Shaping an antibody Fv against VraR

How does an antibody hold a helical surface where greasy side chains lie next to charged ones? Leucines and tyrosines favor nonpolar cover, while a glutamate or arginine beside them needs either water or a polar partner. That is the problem at this site on the response regulator protein VraR from Chloroflexota.

Target sequence: MSGQQQVSKLTGRELEVLYLIARGWDNRQIAAYLHVEIRTVKYHTTNIYSKLGVKSRSEAIVWAWKHRITQDNR

Starting Fv: VH: DVKLVESGGGLVKPGGSLKLSCAASGFTFSDYNMSWVRQTPEKRLEWVAIILVKIGYLYYSDSVKGRFTISRDNAKNTLYLQMSSLKSEDTAMYYCTRDDYLTPDDLTLLYWGQGTSVTVSS VL: DIQMTQSPASLSASVGETVTITCRASGNINNHLAWYQQKQGKSPQLLVYNANSLADGVPSRFSGSGSGTQYSLKINSLQPEDFGSYYCQHSLNFPWTFGGGTKLEIK

Predicted starting complex, target first:
């Protein structure tokens, strides 16, 4: 799957979490920023890894930068 | 009370440009995701664009990508849609929406404005 | 992209009847499904989210059901104020898409 199609498989929340992971945030920082529990962030990271076909946080970070998820397009 | 009021619609020729506004009140504007949704003359609903406020991410439907720009001004509590290279297919009623996480995973189009009409015709 | 096929396109029923509107997704949307009501001349309003959760203020005669690719909106004991159009919408992923709508006319 191309990167655009893989991004389109993410929910809105999963995209937010992936974006913050790629910026180096840990689960506690993400949970506080999104106003959710840490266990909810962990649930989302597991789903993100499965949907992107990556095995680790490091691979998810590389994937996000490769597909330009980290860019501020405001 | 949450209130969303669209404006800036009108009649425009193909290839023209138009900027829509959505004035928001009754909530902390900077905290909420917002979308533009349009309804064609055939009464079909089409999602157009969203701004994911927490990460500043802009996402567009393929039909408008490269021609429309969603933006917002937190000081004015206003969401915008800059439309350019307009086509007859862009003729629609344009609504802004406040998109809420009613579940942990999922955004829902919870509040809608009254709409502003855009007609693209020769 | 996931396509939503909604049926019927139009429906006439009498006050007091029960009606069902269906929505089929071209792929599994895992209950990421909302229903909207649009009365004549008004903007859409949320009725149901997450397939079966009623929005605040929505009468209990409305109910959503379904899973996977098949979803339904049921209106028990139809009232005159239920006249209008109904739309399903998936929110699983982008782009979000709507069904074609169902126009409900009260006899």
């Amino acid at each position: 799957m191309s990167g655009q199609q893989q991004v389109s498989k993410l929910t809105g929340r999963e995209l937010e979490v992936l974006y913050l992971i790629a910026r180096g945030w840990d689960n506690r920082q993400i949970a506080a920023y999104l106003h959710v529990e840490i266990r909810t962030v962990k649930y989302h990271t597991t789903n993100i890894y499965s949907k992107l076909g990556v095995k680790s946080r490091s691979e998810a970070i590389v994937w996000a930068w490769k597909h330009r998820i980290t860019q501020d397009n405001r | 009370d949450v209130k969303l009021v669209e404006s800036g619609g009108g009649l425009v020729k193909p290839g023209g440009s138009l900027k829509l506004s959505c004035a928001a009140s009754g909530f902390t504007f900077s905290d909420y995701n917002m979308s533009w949704v349009r309804q064609t003359p055939e009464k079909r609903l089409e999602w157009v664009a969203i701004i994911l406020v927490k990460i500043g991410y802009l996402y567009y439907s393929d039909s408008v990508k490269g021609r429309f720009t969603i933006s917002r001004d937190n000081a004015k509590n206003t969401l915008y849609l800059q439309m350019s290279s307009l086509k007859s297919e862009d003729t629609a009623m344009y609504y802004c929406t406040r998109d809420d996480y009613l579940t942990p995973d999922d955004l829902t189009l919870l509040y809608w404005g009254q709409g502003t009409s855009v007609t693209v015709s020769s | 992209d996931i396509q939503m096929t909604q049926s019927p396109a139009s429906l006439s029923a009498s006050v007091g009847e029960t009606v069902t509107i269906t929505c089929r997704a071209s792929g599994n949307i895992n209950n990421h499904l909302a229903w909207y009501q649009q009365k004549q001349g008004k903007s859409p309003q949320l009725l149901v989210y997450n397939a079966n959760s009623l929005a605040d203020g929505v009468p209990s005669r409305f109910s959503g059901s379904g899973s996977g690719t098949q979803y339904s909106l049921k209106i028990n004991s139809l009232q005159p104020e239920d006249f209008g159009s109904y739309y399903c919408q998936h929110s699983l992923n982008f782009p979000w898409t709507f069904g074609g709508g169902t126009k409900l006319e009260i006899k």

HC and LC mark the binder's heavy and light chains, each numbered sequentially rather than by an antibody scheme. Every structure and binding outcome here is computed, not measured. Each mutant is built on, and compared with, the reference, meaning the best design so far.

At the outset, the second heavy-chain binding loop, CDR-H2, lies against target L15, E16, Y19 and L20, and also reaches target Y33, L34, N73 and R74. CDR-H3 meets target R13 and E16, and CDR-L3 meets target S8 and K9.

LC W96, in CDR-L3, has no lasting contact with the target. Suppose LC W96Y were present. Would the Fv be predicted to become a poorer binder?

Result: No, a better one. The tyrosine makes no lasting contact either, so the interface does not explain the gain. A smaller aromatic ring may help the neighboring loops settle. LC W96Y joins the reference.

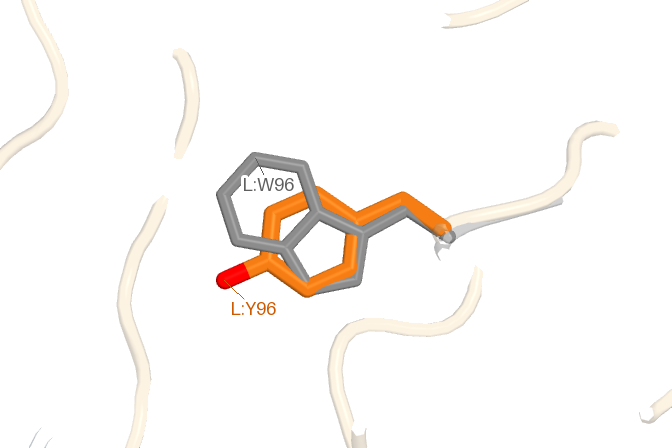
LC W96Y has no target residue near enough to draw; in the close-ups, old side chains are gray, new ones orange and target residues blue. Throughout, dashed lines are the polar contacts of just the one model drawn; only those that persist from model to model count as bonds in the text.

HC N33, in CDR-H1, grazes target E16. In CDR-H2, HC K54 rests on target Y33 and L34 and forms backbone-mediated hydrogen bonds with that tyrosine, while HC L58 touches target N73 and bonds to it through its own backbone. Will HC N33W+K54R+L58K let the modelled Fv engage the target more strongly?

Result: No, far less strongly. The mutant cannot be placed reliably, so its contacts are unknown. A bulky tryptophan could crowd target E16, or the other swaps could disturb CDR-H2, but their effects cannot be separated.

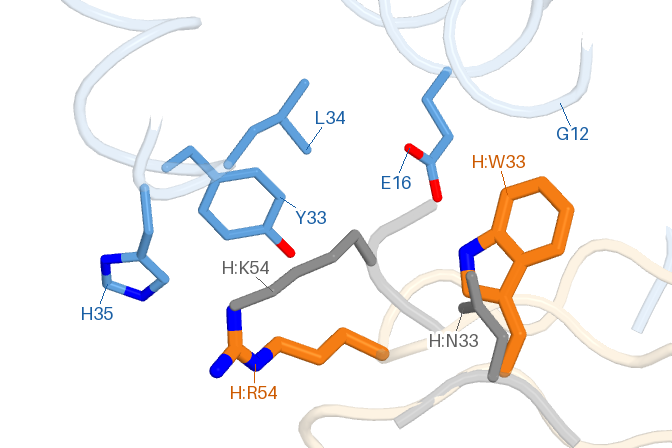
HC K54R and N33W, overlaid on the reference pose, with target G12, E16, Y33, L34 and H35.

HC L52, in CDR-H2, leans on target L15. HC Y101, in CDR-H3, lies along target G12, R13 and E16, hydrogen bonding to the backbone of G12 and R13 and to the glutamate. With HC N33 grazing that same glutamate, is the Fv expected to be a worse binder than the reference after HC N33H+L52I+Y101V?

Result: Yes, it is predicted to bind far worse, with no trustworthy arrangement on the target. Valine has neither tyrosine's reach nor its hydroxyl, which makes it a plausible cause, though either companion swap could contribute.

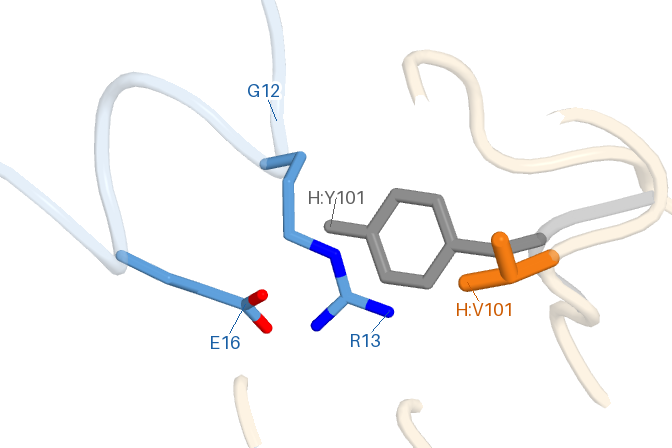
HC Y101V, overlaid on the reference pose, with target G12, R13 and E16.

HC L107 sits in CDR-H3 without a persistent target contact. Is the HC L107D mutant predicted to bind more strongly?

Result: No, it appears to bind more weakly. The aspartate also stays clear of the target, so any effect is probably indirect. Leucine may supply packing within the Fv that a small, charged side chain cannot.

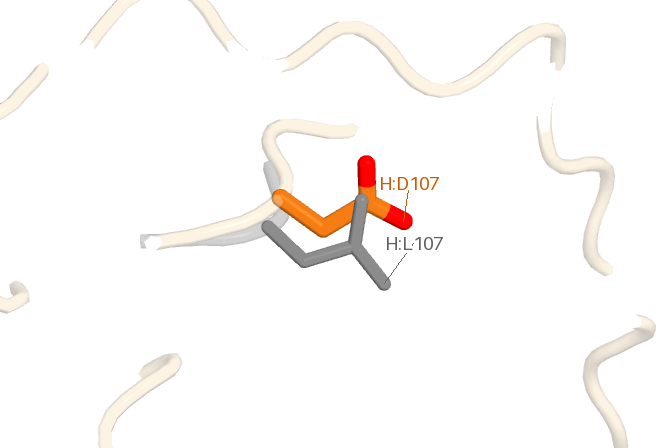
HC L107D, with no target residue close enough to show.

In CDR-H2, HC I55 nestles among target L15, E16, Y19 and L20, and HC Y57 touches target L15 and N73. HC P104, in CDR-H3, brushes target R13 and H44. Does the HC I55H+Y57K+P104H mutant bind less well than the reference in the prediction?

Result: Yes, far less well, and no dependable binding geometry emerges. More polar side chains may suit the leucine-rich patch badly, and removing proline may loosen CDR-H3. No single swap can be blamed.

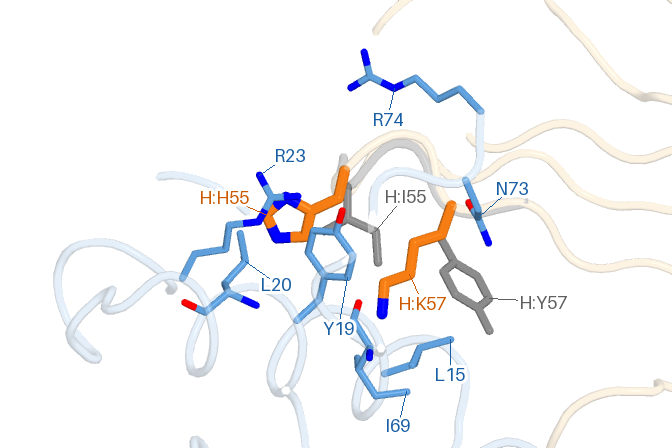
HC I55H and Y57K, overlaid on the reference pose, with target L15, Y19, L20, R23, I69, N73 and R74.

HC Y101 hydrogen bonds to target G12, R13 and E16. LC H32, in CDR-L1, makes no regular contact, and LC F94, in CDR-L3, covers target G12. Suppose HC Y101F + LC H32L+F94L were present. Would the computed binding become poorer?

Result: Yes, poorer. HC F101 lies against the same residues, but the hydrogen bonds are gone. LC L32 just reaches target T11, and LC L94 gives up target G12 for faint contact with target S8 and L15. The missing hydroxyl is a likely cost, although the LC swaps may share responsibility.

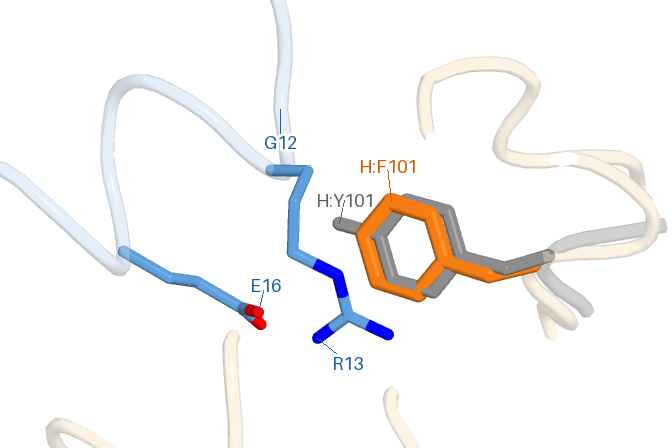
HC Y101F beside target G12, R13 and E16.

HC D106, in CDR-H3, has no sustained contact with the target. Will HC D106N let the Fv engage it more strongly in the model?

Result: No, about as strongly. Asparagine keeps a similar shape, drops the charge and likewise finds no target partner. That charge seems to matter little here, and the reference is unchanged.

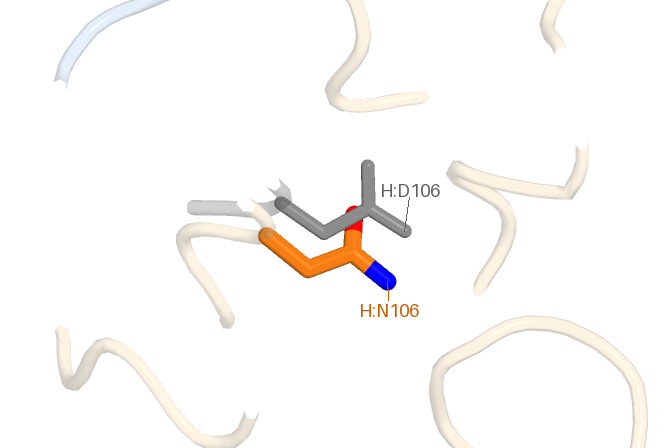
HC D106N, with no target residue within drawing range.

HC I55 sits in the patch around target L15 and L20, HC Y57 spans target L15 and N73, and the backbone of HC L58 bonds to target N73. Is the Fv predicted to be a worse binder than the reference after HC I55M+Y57P+L58I?

Result: Yes, it is expected to bind far worse, and its position on the target becomes uncertain. All the new residues are nonpolar, so greasiness alone seems insufficient. Proline removes an aromatic ring and restricts the backbone, which could reshape CDR-H2, but it is not tested alone.

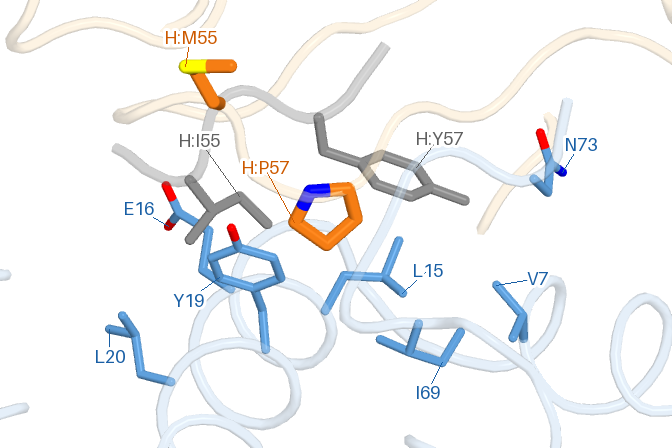
HC Y57P and I55M with target V7, L15, E16, Y19, L20, I69 and N73.

HC G56, in CDR-H2, only skims target D72 and N73, while HC T103 and D106, in CDR-H3, have no regular target partners. Is the HC G56N+T103E+D106N mutant predicted to bind more strongly?

Result: Yes, it appears to bind far more strongly. HC N56 now rests against target D72. HC E103 and N106 stay off the target, but the unchanged HC D105 gains a salt bridge with target R13 and contact with target H44. The swaps may position CDR-H3 so that these opposite charges meet. HC D106N alone made little difference, so one or both of the others are probably needed. All three enter the reference.

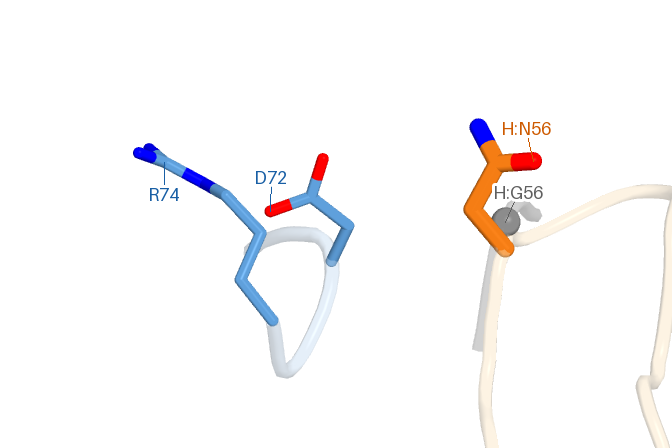
HC G56N near target D72 and R74.

HC N56 now touches target D72, whereas HC Y32, in CDR-H1, and HC L107 have no lasting target contacts. Does the modelled HC Y32H+N56K+L107D mutant bind less well than the reference?

Result: Yes, far less well, with no reliable placement. Lysine might seem a natural partner for target D72, but target R74 is also close and could repel it. HC L107D has already hurt the prediction by itself, so the lysine's role stays unclear.

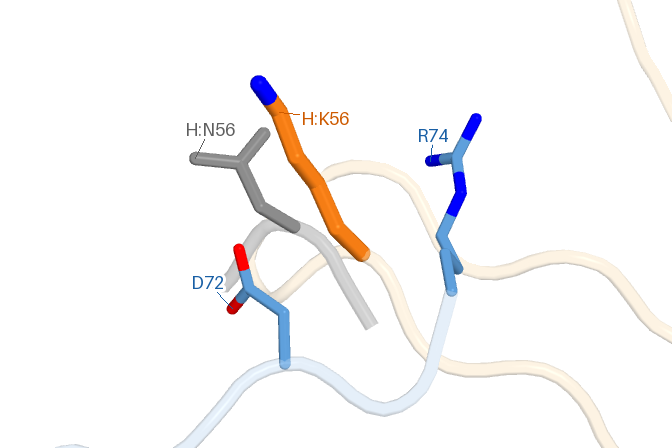
HC N56K near target D72 and R74.

In the current reference, HC L107 still has no steady hold on the target. Suppose HC L107D alone were present. Would this Fv be expected to become a poorer binder?

Result: Yes, a far poorer one. The aspartate makes no lasting contact. HC N33 gains a hydrogen bond to target E16, but HC D105 loses both its salt bridge with target R13 and its hydrogen bond to target H44. Since the swap also hurt before that bridge formed, leucine probably supports the shape of CDR-H3 as a whole.

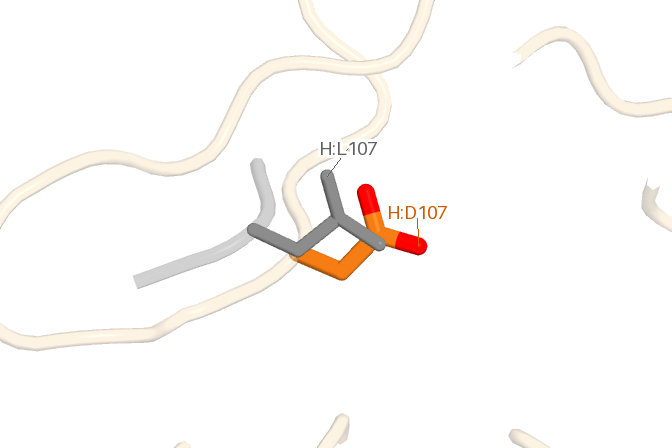
HC L107D in the updated reference, with no target residue near enough to appear.

HC N33 lightly touches target E16, HC K54 lies on target Y33 and L34 with hydrogen bonds to the former, and LC F94 covers target G12. Will HC N33D+K54I + LC F94Y let the Fv engage the target more strongly in the prediction?

Result: No, far less strongly, and no credible complex is obtained. Aspartate could repel target E16, and isoleucine cannot donate lysine's side-chain hydrogen bond to the target Y33 backbone. These explanations remain tentative because the swaps come together.

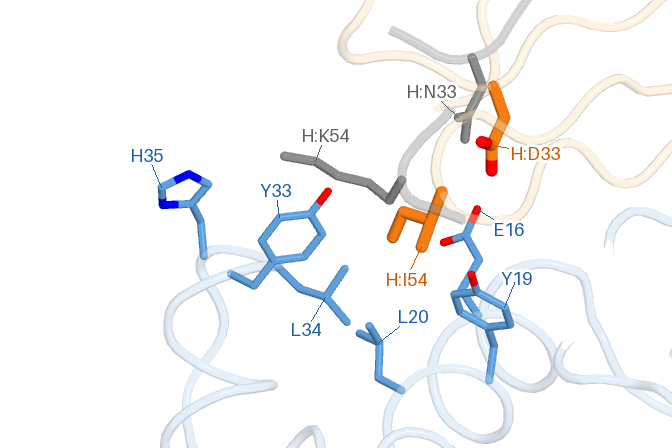
HC K54I and N33D with target E16, Y19, L20, Y33, L34 and H35.

LC N30, in CDR-L1, makes glancing contact with target Y43. Is the Fv a worse predicted binder than the reference after LC N30V?

Result: No, it is expected to bind about the same. Valine loses the faint contact at little apparent cost, suggesting that this edge contributes little. The swap is not kept.

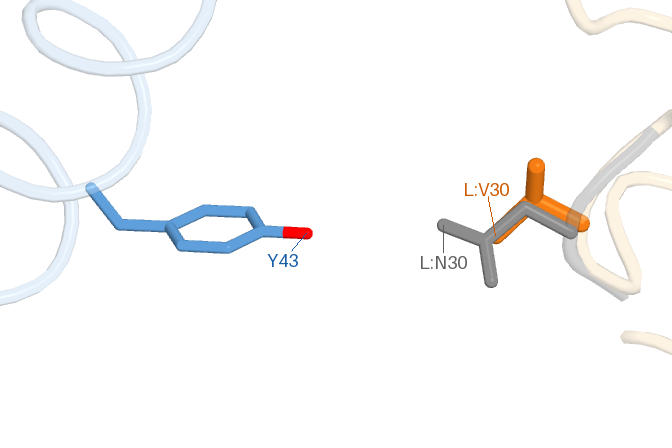
LC N30V near target Y43.

HC I55 remains tucked against target L15, E16, Y19 and L20. Is the HC I55R mutant predicted to bind more strongly?

Result: No, it appears to bind far more weakly, and the model cannot settle on a placement. This swap stands alone, so the loss belongs to HC position 55. Although target E16 offers an opposite charge, a long, charged arginine probably fits poorly among the leucines, with target R23 also nearby.

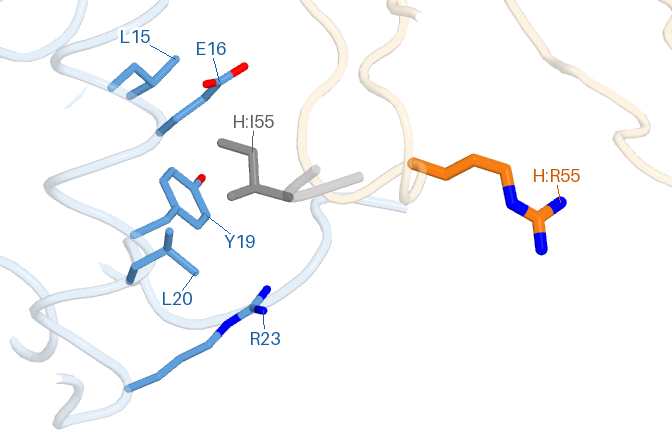
HC I55R, overlaid on the reference pose, with target L15, E16, Y19, L20 and R23.

HC L52 and I55 share target L15, with I55 also covering target E16, Y19 and L20. HC D105 forms a salt bridge with target R13, hydrogen bonds to target H44 and touches target T40. Does the HC L52T+I55V+D105G mutant bind less well than the reference when modelled?

Result: Yes, far less well, leaving no convincing docked structure. Every side chain shrinks, which probably thins the nonpolar packing, and glycine cannot form the salt bridge. The share of each swap is unknown.

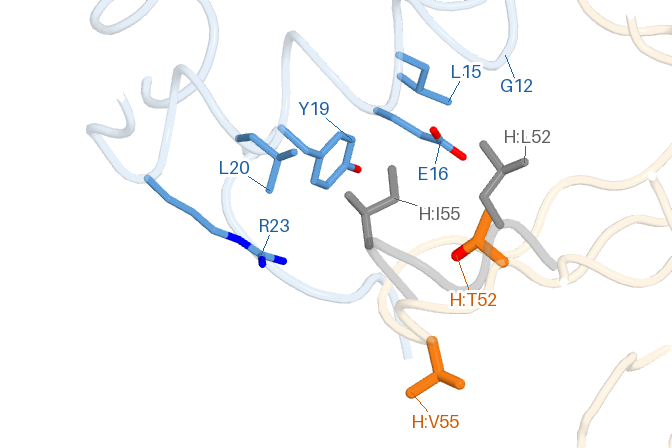
HC I55V and L52T, overlaid on the reference pose, with target G12, L15, E16, Y19, L20 and R23.

The best design overall carries LC W96Y and HC G56N+T103E+D106N. It is predicted to bind far better than the starting Fv, with moderate confidence in the modelled interface.

Final Fv: VH: DVKLVESGGGLVKPGGSLKLSCAASGFTFSDYNMSWVRQTPEKRLEWVAIILVKINYLYYSDSVKGRFTISRDNAKNTLYLQMSSLKSEDTAMYYCTRDDYLEPDNLTLLYWGQGTSVTVSS VL: DIQMTQSPASLSASVGETVTITCRASGNINNHLAWYQQKQGKSPQLLVYNANSLADGVPSRFSGSGSGTQYSLKINSLQPEDFGSYYCQHSLNFPYTFGGGTKLEIK

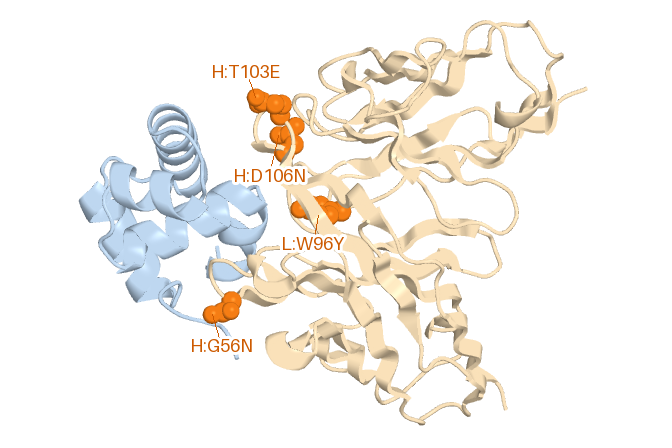
The whole final complex, with the target pale blue, the binder pale orange and side chains that differ from the start as orange spheres.

What does this target want from a binder? The predictions favor nonpolar and aromatic cover from HC L52, I55 and Y57 over the patch formed by target L15, Y19 and L20, with the clearest evidence at HC I55. Around it they favor matched polar partners: the HC Y101 hydroxyl at target E16 and the R13 backbone, an acidic HC D105 at target R13 and H44, and a hydrogen-bond donor at HC K54 for target Y33. HC N56 meets target D72, the HC L58 backbone holds target N73, and LC N93 and F94 cover target S8, K9 and G12. Most of these preferences rest on modelled contacts and combined swaps.

Away from the contacts, the predictions favor tyrosine at LC 96 and leucine at HC 107, while LC N30V and HC D106N each matter little alone. They argue against arginine at HC 55, aspartate at HC 107, and combinations that remove the polar anchors or replace several of the target-facing CDR-H2 residues at once.